# Changing side chains in a minibinder against a Veillonella protein

The target was the HTH gntR-type domain-containing protein from Veillonella.

Target sequence: MGKQEEYHLNSIDSIGRLPLSEQVYVTLKQAILTGALKPQVKLNEVKIAEQLNVSATPVREAFRKLAKDNLVVIKPWKGVTVKGYTPEEIIGMYQCREVMEGLGARLCAELCTAEQLEELQALCDAGSATTDAEERVQINSRFHTLISFFSNNERVMDYLGEFREMVNRDMYISTMDQARTDSCNREHAEIMAAIRNHDGEAAEQAMRKHIRNAFVFKKAHADLRAKKFGV

Starting binder sequence: DRIDREAERIYRELRRRPELRGAARQLYRRFMNGRFDEQQAVFFRQYLYYDIGRDFKRRGRLREFRRLDRRIDRLMRAYLRR

Co-folded model of the target and the binder:
Amino acid sequence: MGKQEEYHLNSIDSIGRLPLSEQVYVTLKQAILTGALKPQVKLNEVKIAEQLNVSATPVREAFRKLAKDNLVVIKPWKGVTVKGYTPEEIIGMYQCREVMEGLGARLCAELCTAEQLEELQALCDAGSATTDAEERVQINSRFHTLISFFSNNERVMDYLGEFREMVNRDMYISTMDQARTDSCNREHAEIMAAIRNHDGEAAEQAMRKHIRNAFVFKKAHADLRAKKFGV
Amino acid sequence: DRIDREAERIYRELRRRPELRGAARQLYRRFMNGRFDEQQAVFFRQYLYYDIGRDFKRRGRLREFRRLDRRIDRLMRAYLRR
């Protein structure tokens, strides 16, 4: 198909009385987070303004806010694209992510100090206890980041740093499904138990299983975003 | 208000040190010059660990970095609650 495909966006009338630029921002942010606007799709300012029945000014302002959130890339005179990866790139990234996060967990279990262990346990407990989905994403992201950091392996950190945006989006989508949230909490507890025992092999296998399950969920629930937001 | 004053205090501390000027710019852009939410907190925390913390660890200053991280964590949580 050509370059001028329709965007799958909710109406801004449903957002209420926010400033127009904020209404556009929320609409586009939700579309990006749910996958209605796919990675690498070019966002045409004029077409979006027409489709949302607004002028170009609030759309341009919304794009700046989205770029600040690392959800789009703005290139002067060349336009705006949704930040992210193709399906083929995602498959390869998850395969590598599984191995690299697994190695990170193994090394973390072998190297962690008592202080580091206590901190990881506190994050694992907080992630299970919170009922706030956005807070859970922040806590879980920190749990994974600290495991990689405490691995003392610069290659692990190099690899995971390149794809942290994608991982964060996947964590956000997982919080929209209670069954996946419950299984994520159990998987994190399993990783934490292995780290507590300083069992590098068990920690590696628990983390690899967790990443495989995250990918299976992502594939099996590609349309979950559409159902949840009524598109 | 009181949260913004603490953020400004931390910003000034960071910007005085060459190795932390990047962190100061990130703190300013995310807390003091824009809307702050959970996604911004995730991005800033990851920046701290992937770009700043690794350097401090290599230089034997991990304890100092971890104290900074805890101060910033308290700041982020205060912003998210308001």

Every structure and binding outcome here was computed, not measured.

## Gly34Gln and Asp73Leu

The starting binder served as the first baseline. Its loop residue Gly34 had no lasting partner, while Asp73 on helix 4 formed a salt bridge with target Arg142. Changing both gave a large predicted loss. Gln34 remained free and Leu73 only grazed Arg142, making the missing charge pair the likelier cause.

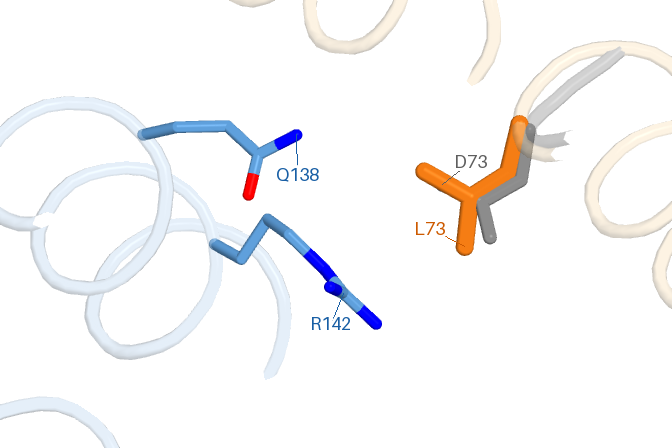
Asp73Leu near target Gln138 and Arg142, with the old side chain overlaid in gray, the new one in orange and target residues in blue. The close-ups each come from a single predicted structure, whose polar contacts are dashed; the discussion ignores those that don't recur across predictions.

## Tyr50Trp and Asp73Asn

Tyr50 on binder helix 3 lay against target Met157, Leu160, Gly161 and Arg164, and Asp73 paired with target Arg142. This mutant was a poorer predicted binder. Trp50 kept those neighbors and hydrogen-bonded to the Met157 backbone, but neutral Asn73 lost the salt bridge, again suggesting that its charge mattered.

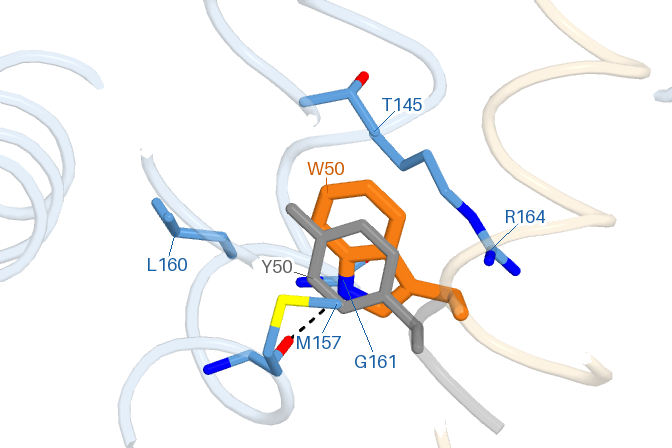
Tyr50Trp among target Met157, Leu160, Gly161 and Arg164.

## Tyr50Trp and Gly53Leu

The same change at Tyr50, beside target Met157, was combined with one at binder Gly53, which skimmed target Phe149. Predicted affinity fell sharply, and no reliable pose emerged. Since the previous Trp50 mutant had docked, leucine probably crowded a spot where glycine let helix 3 approach closely.

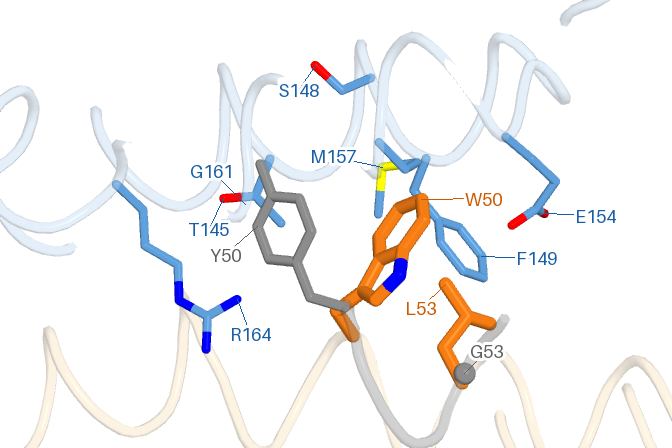
Tyr50Trp and Gly53Leu laid onto the baseline pose, near target Phe149 and Met157.

## Arg66Ala and Asp69Leu

On binder helix 4, Arg66 paired with target Glu119 and rested on Phe150, while Asp69 paired with target Arg142. The mutant was expected to be a much weaker binder. It could not be placed with confidence, plausibly because the helix had lost both charged anchors.

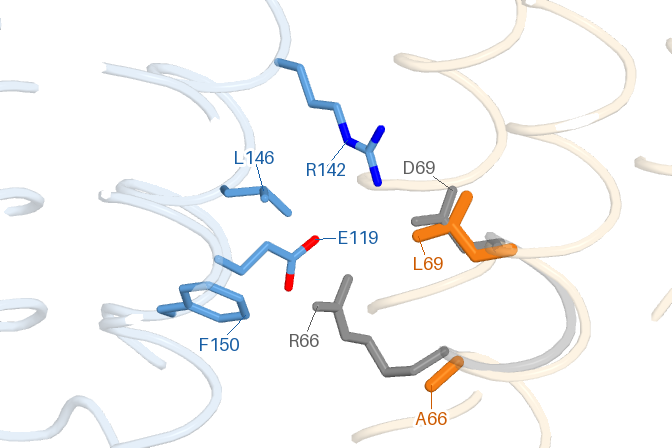
Arg66Ala and Asp69Leu laid onto the baseline pose, near target Glu119, Arg142 and Phe150.

## Arg29Gln and Tyr49Phe

Arg29 on binder helix 2 brushed target Lys68, and Tyr49 on helix 3 covered target Thr145, Leu146 and Phe149. A predicted loss followed. Gln29 held no contact, Phe49 kept the same packing, and binder Arg70 even gained salt bridges, so the contacts did not explain the result.

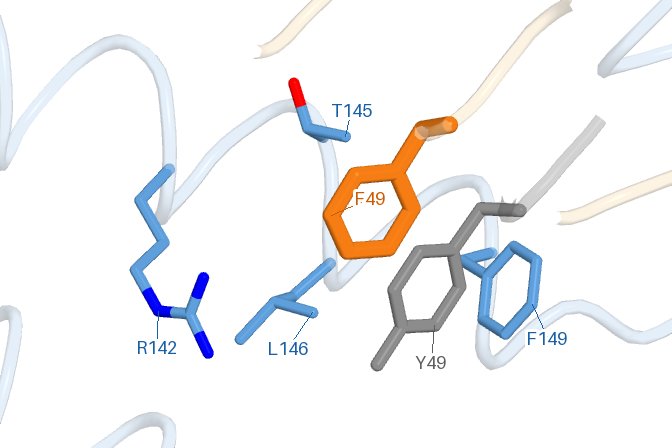
Tyr49Phe against target Thr145, Leu146 and Phe149.

## Glu38Tyr and Phe43Asp

On binder helix 3, Glu38 touched target Glu134 and sat near the similarly charged Asp132. Phe43 leaned on target Asp69 and Asn70. Predicted affinity rose, and this mutant became the baseline.

Tyr38 spread over target Glu134, Glu135 and Gln138, while Asp43 only brushed target Asn168. Removing a negative charge from an acidic neighborhood may have helped, although neither change was tested alone.

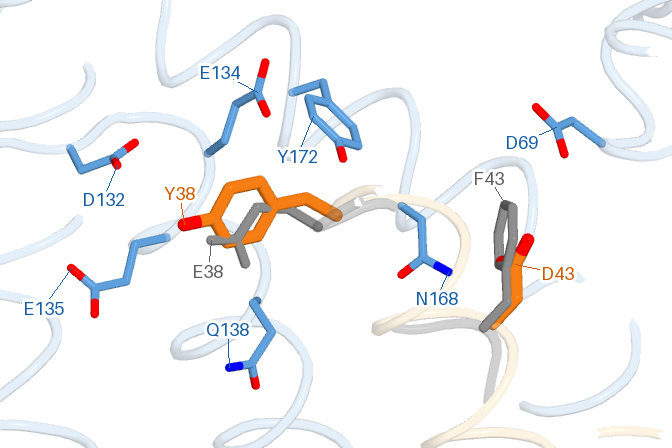
Glu38Tyr and Phe43Asp with target Asp69, Glu134, Glu135, Gln138 and Asn168.

## Arg25Phe and Arg29Phe

On binder helix 2, Arg25 had no regular partner and Arg29 scarcely reached target Lys68. The mutant was a better predicted binder, and both changes were carried forward.

In a shifted pose, Phe25 met target Leu18 and Pro19, and Phe29 met target Ile15, Leu18, Gln23 and Val26. Together, the rings probably extended the interface by burying a largely nonpolar patch.

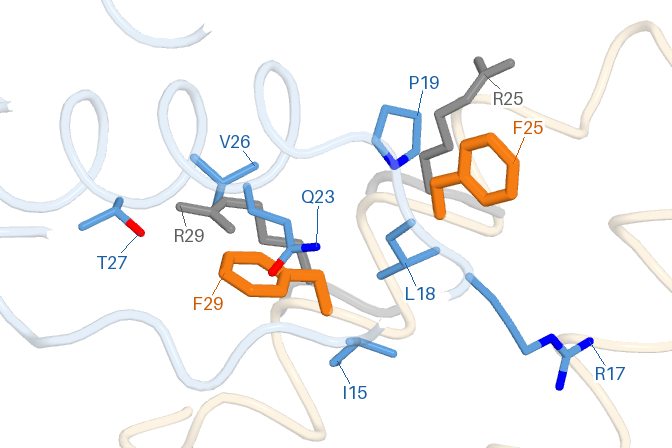
Arg25Phe and Arg29Phe near target Ile15, Leu18, Pro19 and Val26, with the old binder overlaid on the new pose.

## Arg12Asp and Lys57Arg

Arg12 on binder helix 1 lacked a steady contact. Lys57 on helix 3 hydrogen-bonded to target Asn152 and the Phe149 backbone. Predicted affinity was essentially unchanged, so the baseline stayed. Asp12 gained a salt bridge to target Arg17, and Arg57 one to target Glu154, but packing lost elsewhere may have offset them.

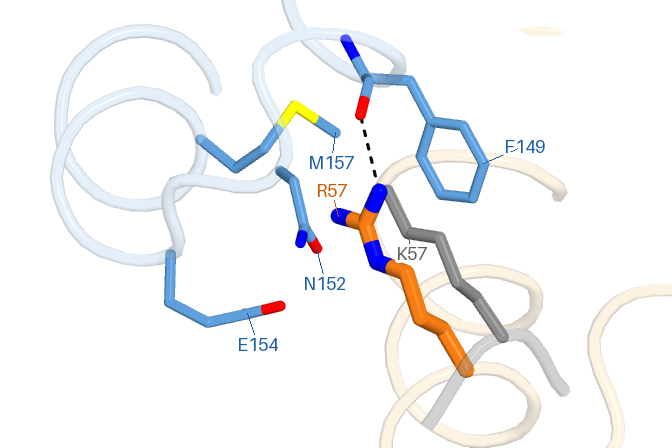
Lys57Arg beside target Phe149, Asn152 and Glu154.

## Phe25Trp and Arg30Val

Binder Phe25 rested on target Leu18 and Pro19, while Arg30, also on helix 2, touched target Val26 near the positive Lys29. The predicted loss was large. Trp25 moved onto the patch used by binder Phe29, and Val30 lost contact. The bigger ring may have disturbed the neighboring packing.

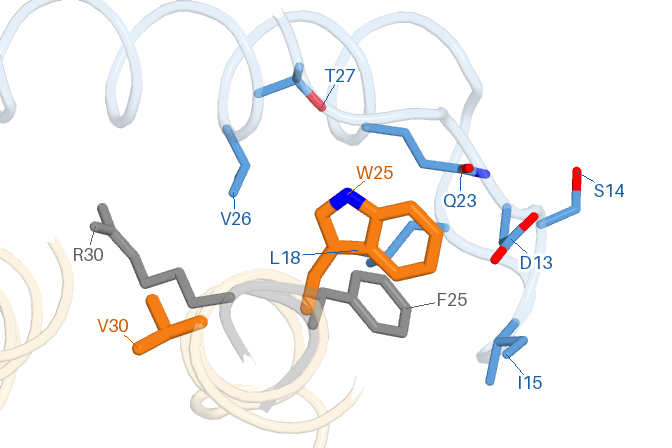
Phe25Trp and Arg30Val near target Ile15, Leu18, Gln23 and Val26, with the old binder overlaid on the new pose.

## Met32Leu, Tyr49Val and Arg58Asn

Binder Met32 touched target Ile15, Tyr49 covered target Thr145, Leu146 and Phe149, and Arg58 paired with target Glu154. This mutant was expected to be a weaker binder. Leu32 lost its partner, the shorter Val49 missed Leu146, and Asn58 could not form the salt bridge. Any of these could have contributed.

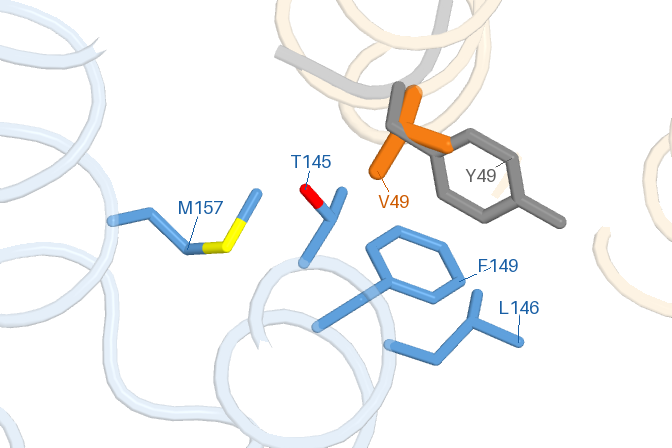
Tyr49Val beside target Thr145, Leu146 and Phe149.

## Asp43Thr and Lys57Ile

In the baseline pose, binder Asp43 now paired with target Lys29 and touched Leu33, while Lys57 hydrogen-bonded to target Phe149 and Asn152. Predicted affinity fell. Thr43 made only glancing contacts, and Ile57 packed without hydrogen bonds. Losing these polar links may explain why the pose shifted and binder Phe25 left its patch.

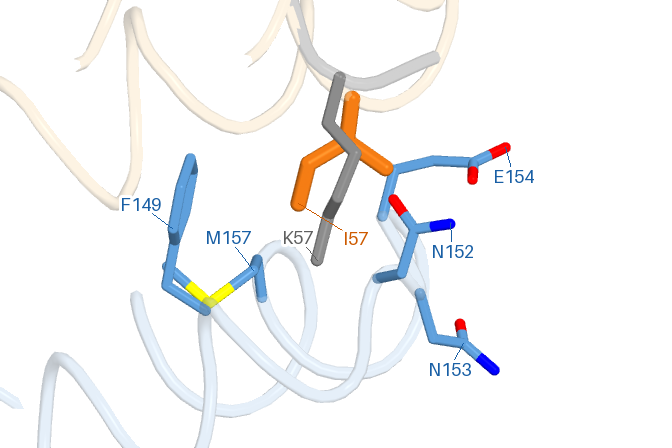
Lys57Ile near target Phe149, Asn152 and Glu154, with the old binder overlaid on the new pose.

## Tyr50Met and Gly53Leu

Binder Tyr50 occupied the surface around target Met157 and Gly161, and Gly53 just reached target Phe149. The result was a far poorer predicted binder with no dependable pose. Both Leu53 mutants had ended this way, supporting the crowding explanation, though losing the ring at position 50 could also have hurt.

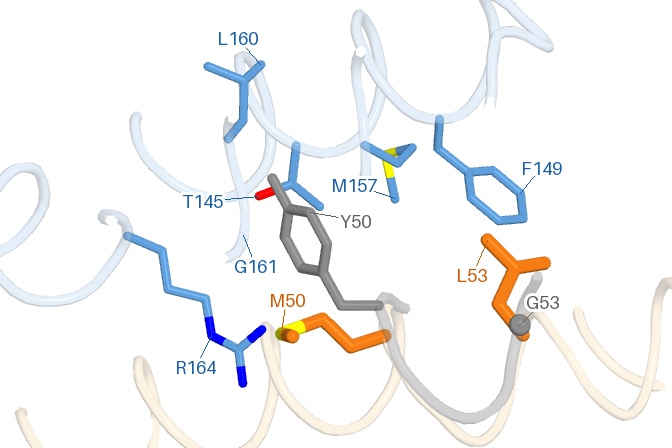
Tyr50Met and Gly53Leu laid onto the baseline pose, near target Phe149, Met157 and Gly161.

## Phe29Asn and Arg30Phe

Binder Phe29 covered target Ile15, Leu18, Gln23 and Val26, sharing the last with binder Arg30. Moving the ring one position along brought a predicted loss. Neither new side chain held a contact. Adjacent helix positions point about 100 degrees apart, so Phe30 was probably misdirected as a replacement.

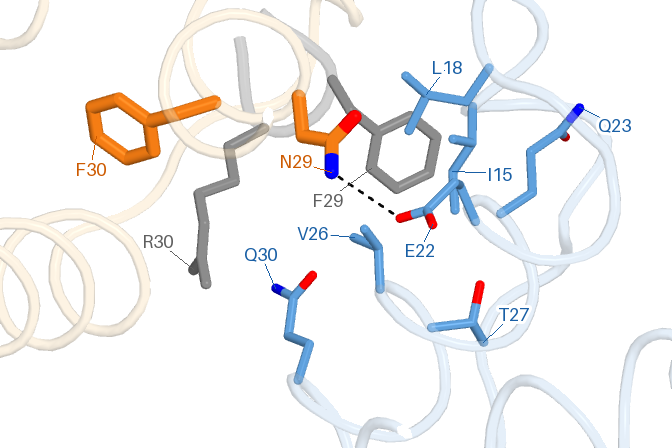
Phe29Asn and Arg30Phe near target Ile15, Leu18, Gln23 and Val26.

## Phe29Ala, Arg30Asn and Phe65Trp

The same pair facing target Val26 was changed along with Phe65 on binder helix 4, which touched target Phe149. Predicted affinity fell steeply. The pose moved, Ala29 retained only Val26, Asn30 came free, and Trp65 merely grazed Phe149. Reduced nonpolar packing at either site was a plausible cause.

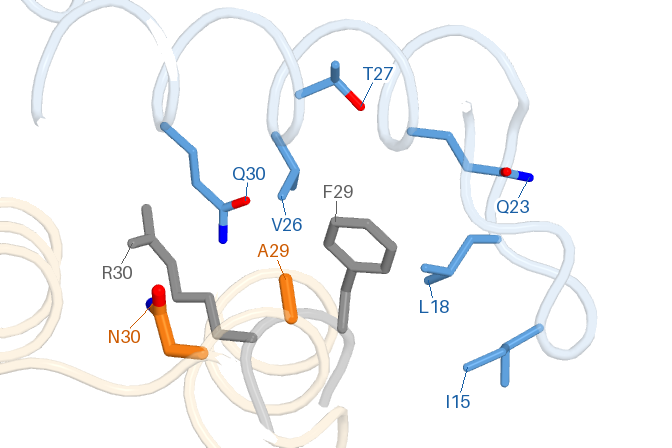
Phe29Ala and Arg30Asn near target Ile15, Leu18 and Val26.

## Tyr38His and Gln40Ser

Early in binder helix 3, Tyr38 lay across target Glu134, Glu135 and Gln138, and Gln40 met target Gln30. The mutant was a poorer predicted binder. His38 missed Gln138 and Ser40 hardly reached Gln30, suggesting that the smaller side chains covered too little surface.

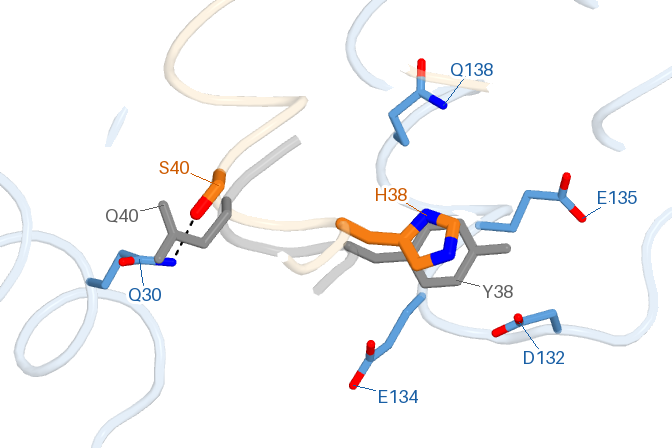
Tyr38His and Gln40Ser with target Gln30, Glu134, Glu135 and Gln138.

## Tyr11Phe, Asp43Leu and Gln46Asn

Binder Tyr11 touched target Leu18, Asp43 paired with target Lys29, and Gln46 hydrogen-bonded to target Ser141, Thr145 and Asn168. Together the changes gave a predicted loss. Phe11 moved to target Ile15, Leu43 kept only target Leu33, and the shorter Asn46 lost the bond to Ser141. The missing polar links probably contributed.

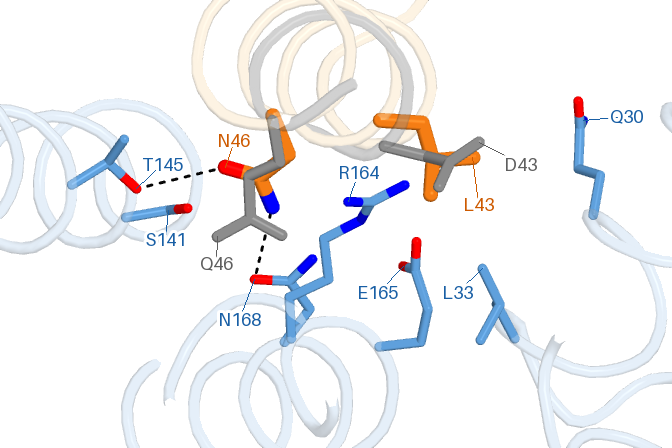
Asp43Leu and Gln46Asn with target Leu33, Ser141, Thr145 and Asn168.

## Arg30Leu, Tyr50Phe and Lys57Arg

Binder Arg30 touched target Val26 close to the positive Lys29. Tyr50 lay on target Met157, Leu160, Gly161 and Arg164, and Lys57 bonded to target Phe149 and Asn152. This mutant was expected to be a stronger binder and became the baseline.

Leu30 had no lasting contact, but the like-charge pairing was gone and binder Gln26 now hydrogen-bonded to target Lys29. Phe50 preserved the packing, and Arg57 added a salt bridge to target Glu154. Better charge matching may have helped, but no single change could be credited, and Lys57Arg had brought no net gain alongside Arg12Asp.

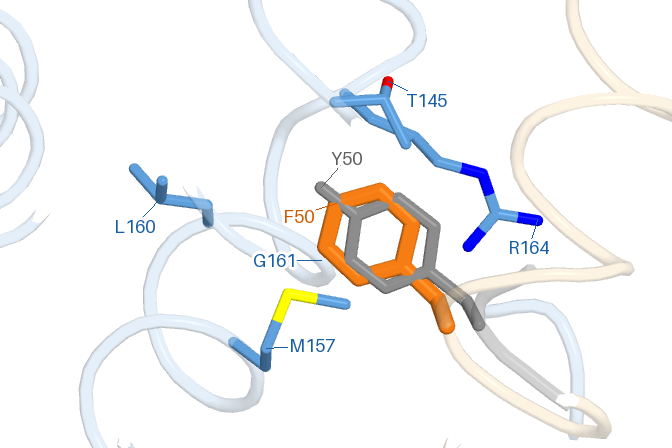
Tyr50Phe among target Met157, Leu160, Gly161 and Arg164.

## The resulting design

That last mutant was the best overall and a far better predicted binder than the start, with a confidently modelled interface. It carried Arg25Phe, Arg29Phe, Arg30Leu, Glu38Tyr, Phe43Asp, Tyr50Phe and Lys57Arg.

Final binder sequence: DRIDREAERIYRELRRRPELRGAAFQLYFLFMNGRFDYQQAVDFRQYLYFDIGRDFRRRGRLREFRRLDRRIDRLMRAYLRR

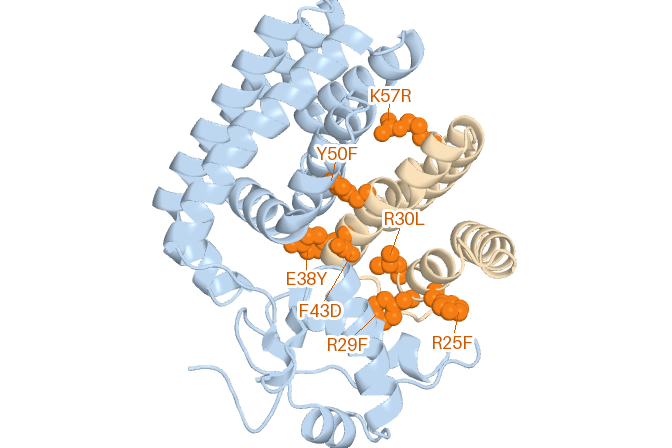
The final complex, with the target in pale blue, the binder in pale orange and the changed side chains as orange spheres.

## What this target wants from a binder

The predictions favored an interface centered on binder helix 3, with aromatic rings at 49 and 50 against the surface around target Phe149 and Met157, and glycine at 53. Around that core, they favored tyrosine at 38, aspartate at 43 for target Lys29, a hydrogen-bonding glutamine at 46, and long positive side chains at 54 and 57 near target Glu154, though 54 was never varied.

On the flanks, the predictions preferred phenylalanines at binder positions 25 and 29, facing target Leu18, Pro19 and Val26. Helix 4 did best with its charges intact: Arg66 for target Glu119, and Asp69 and Asp73 for target Arg142.

They disfavored bulk at binder position 53, tryptophan at 25, removal of the ring at 29, and neutral replacements for the salt-bridging residues. Because every mutant combined changes, these preferences for single positions remained inferences.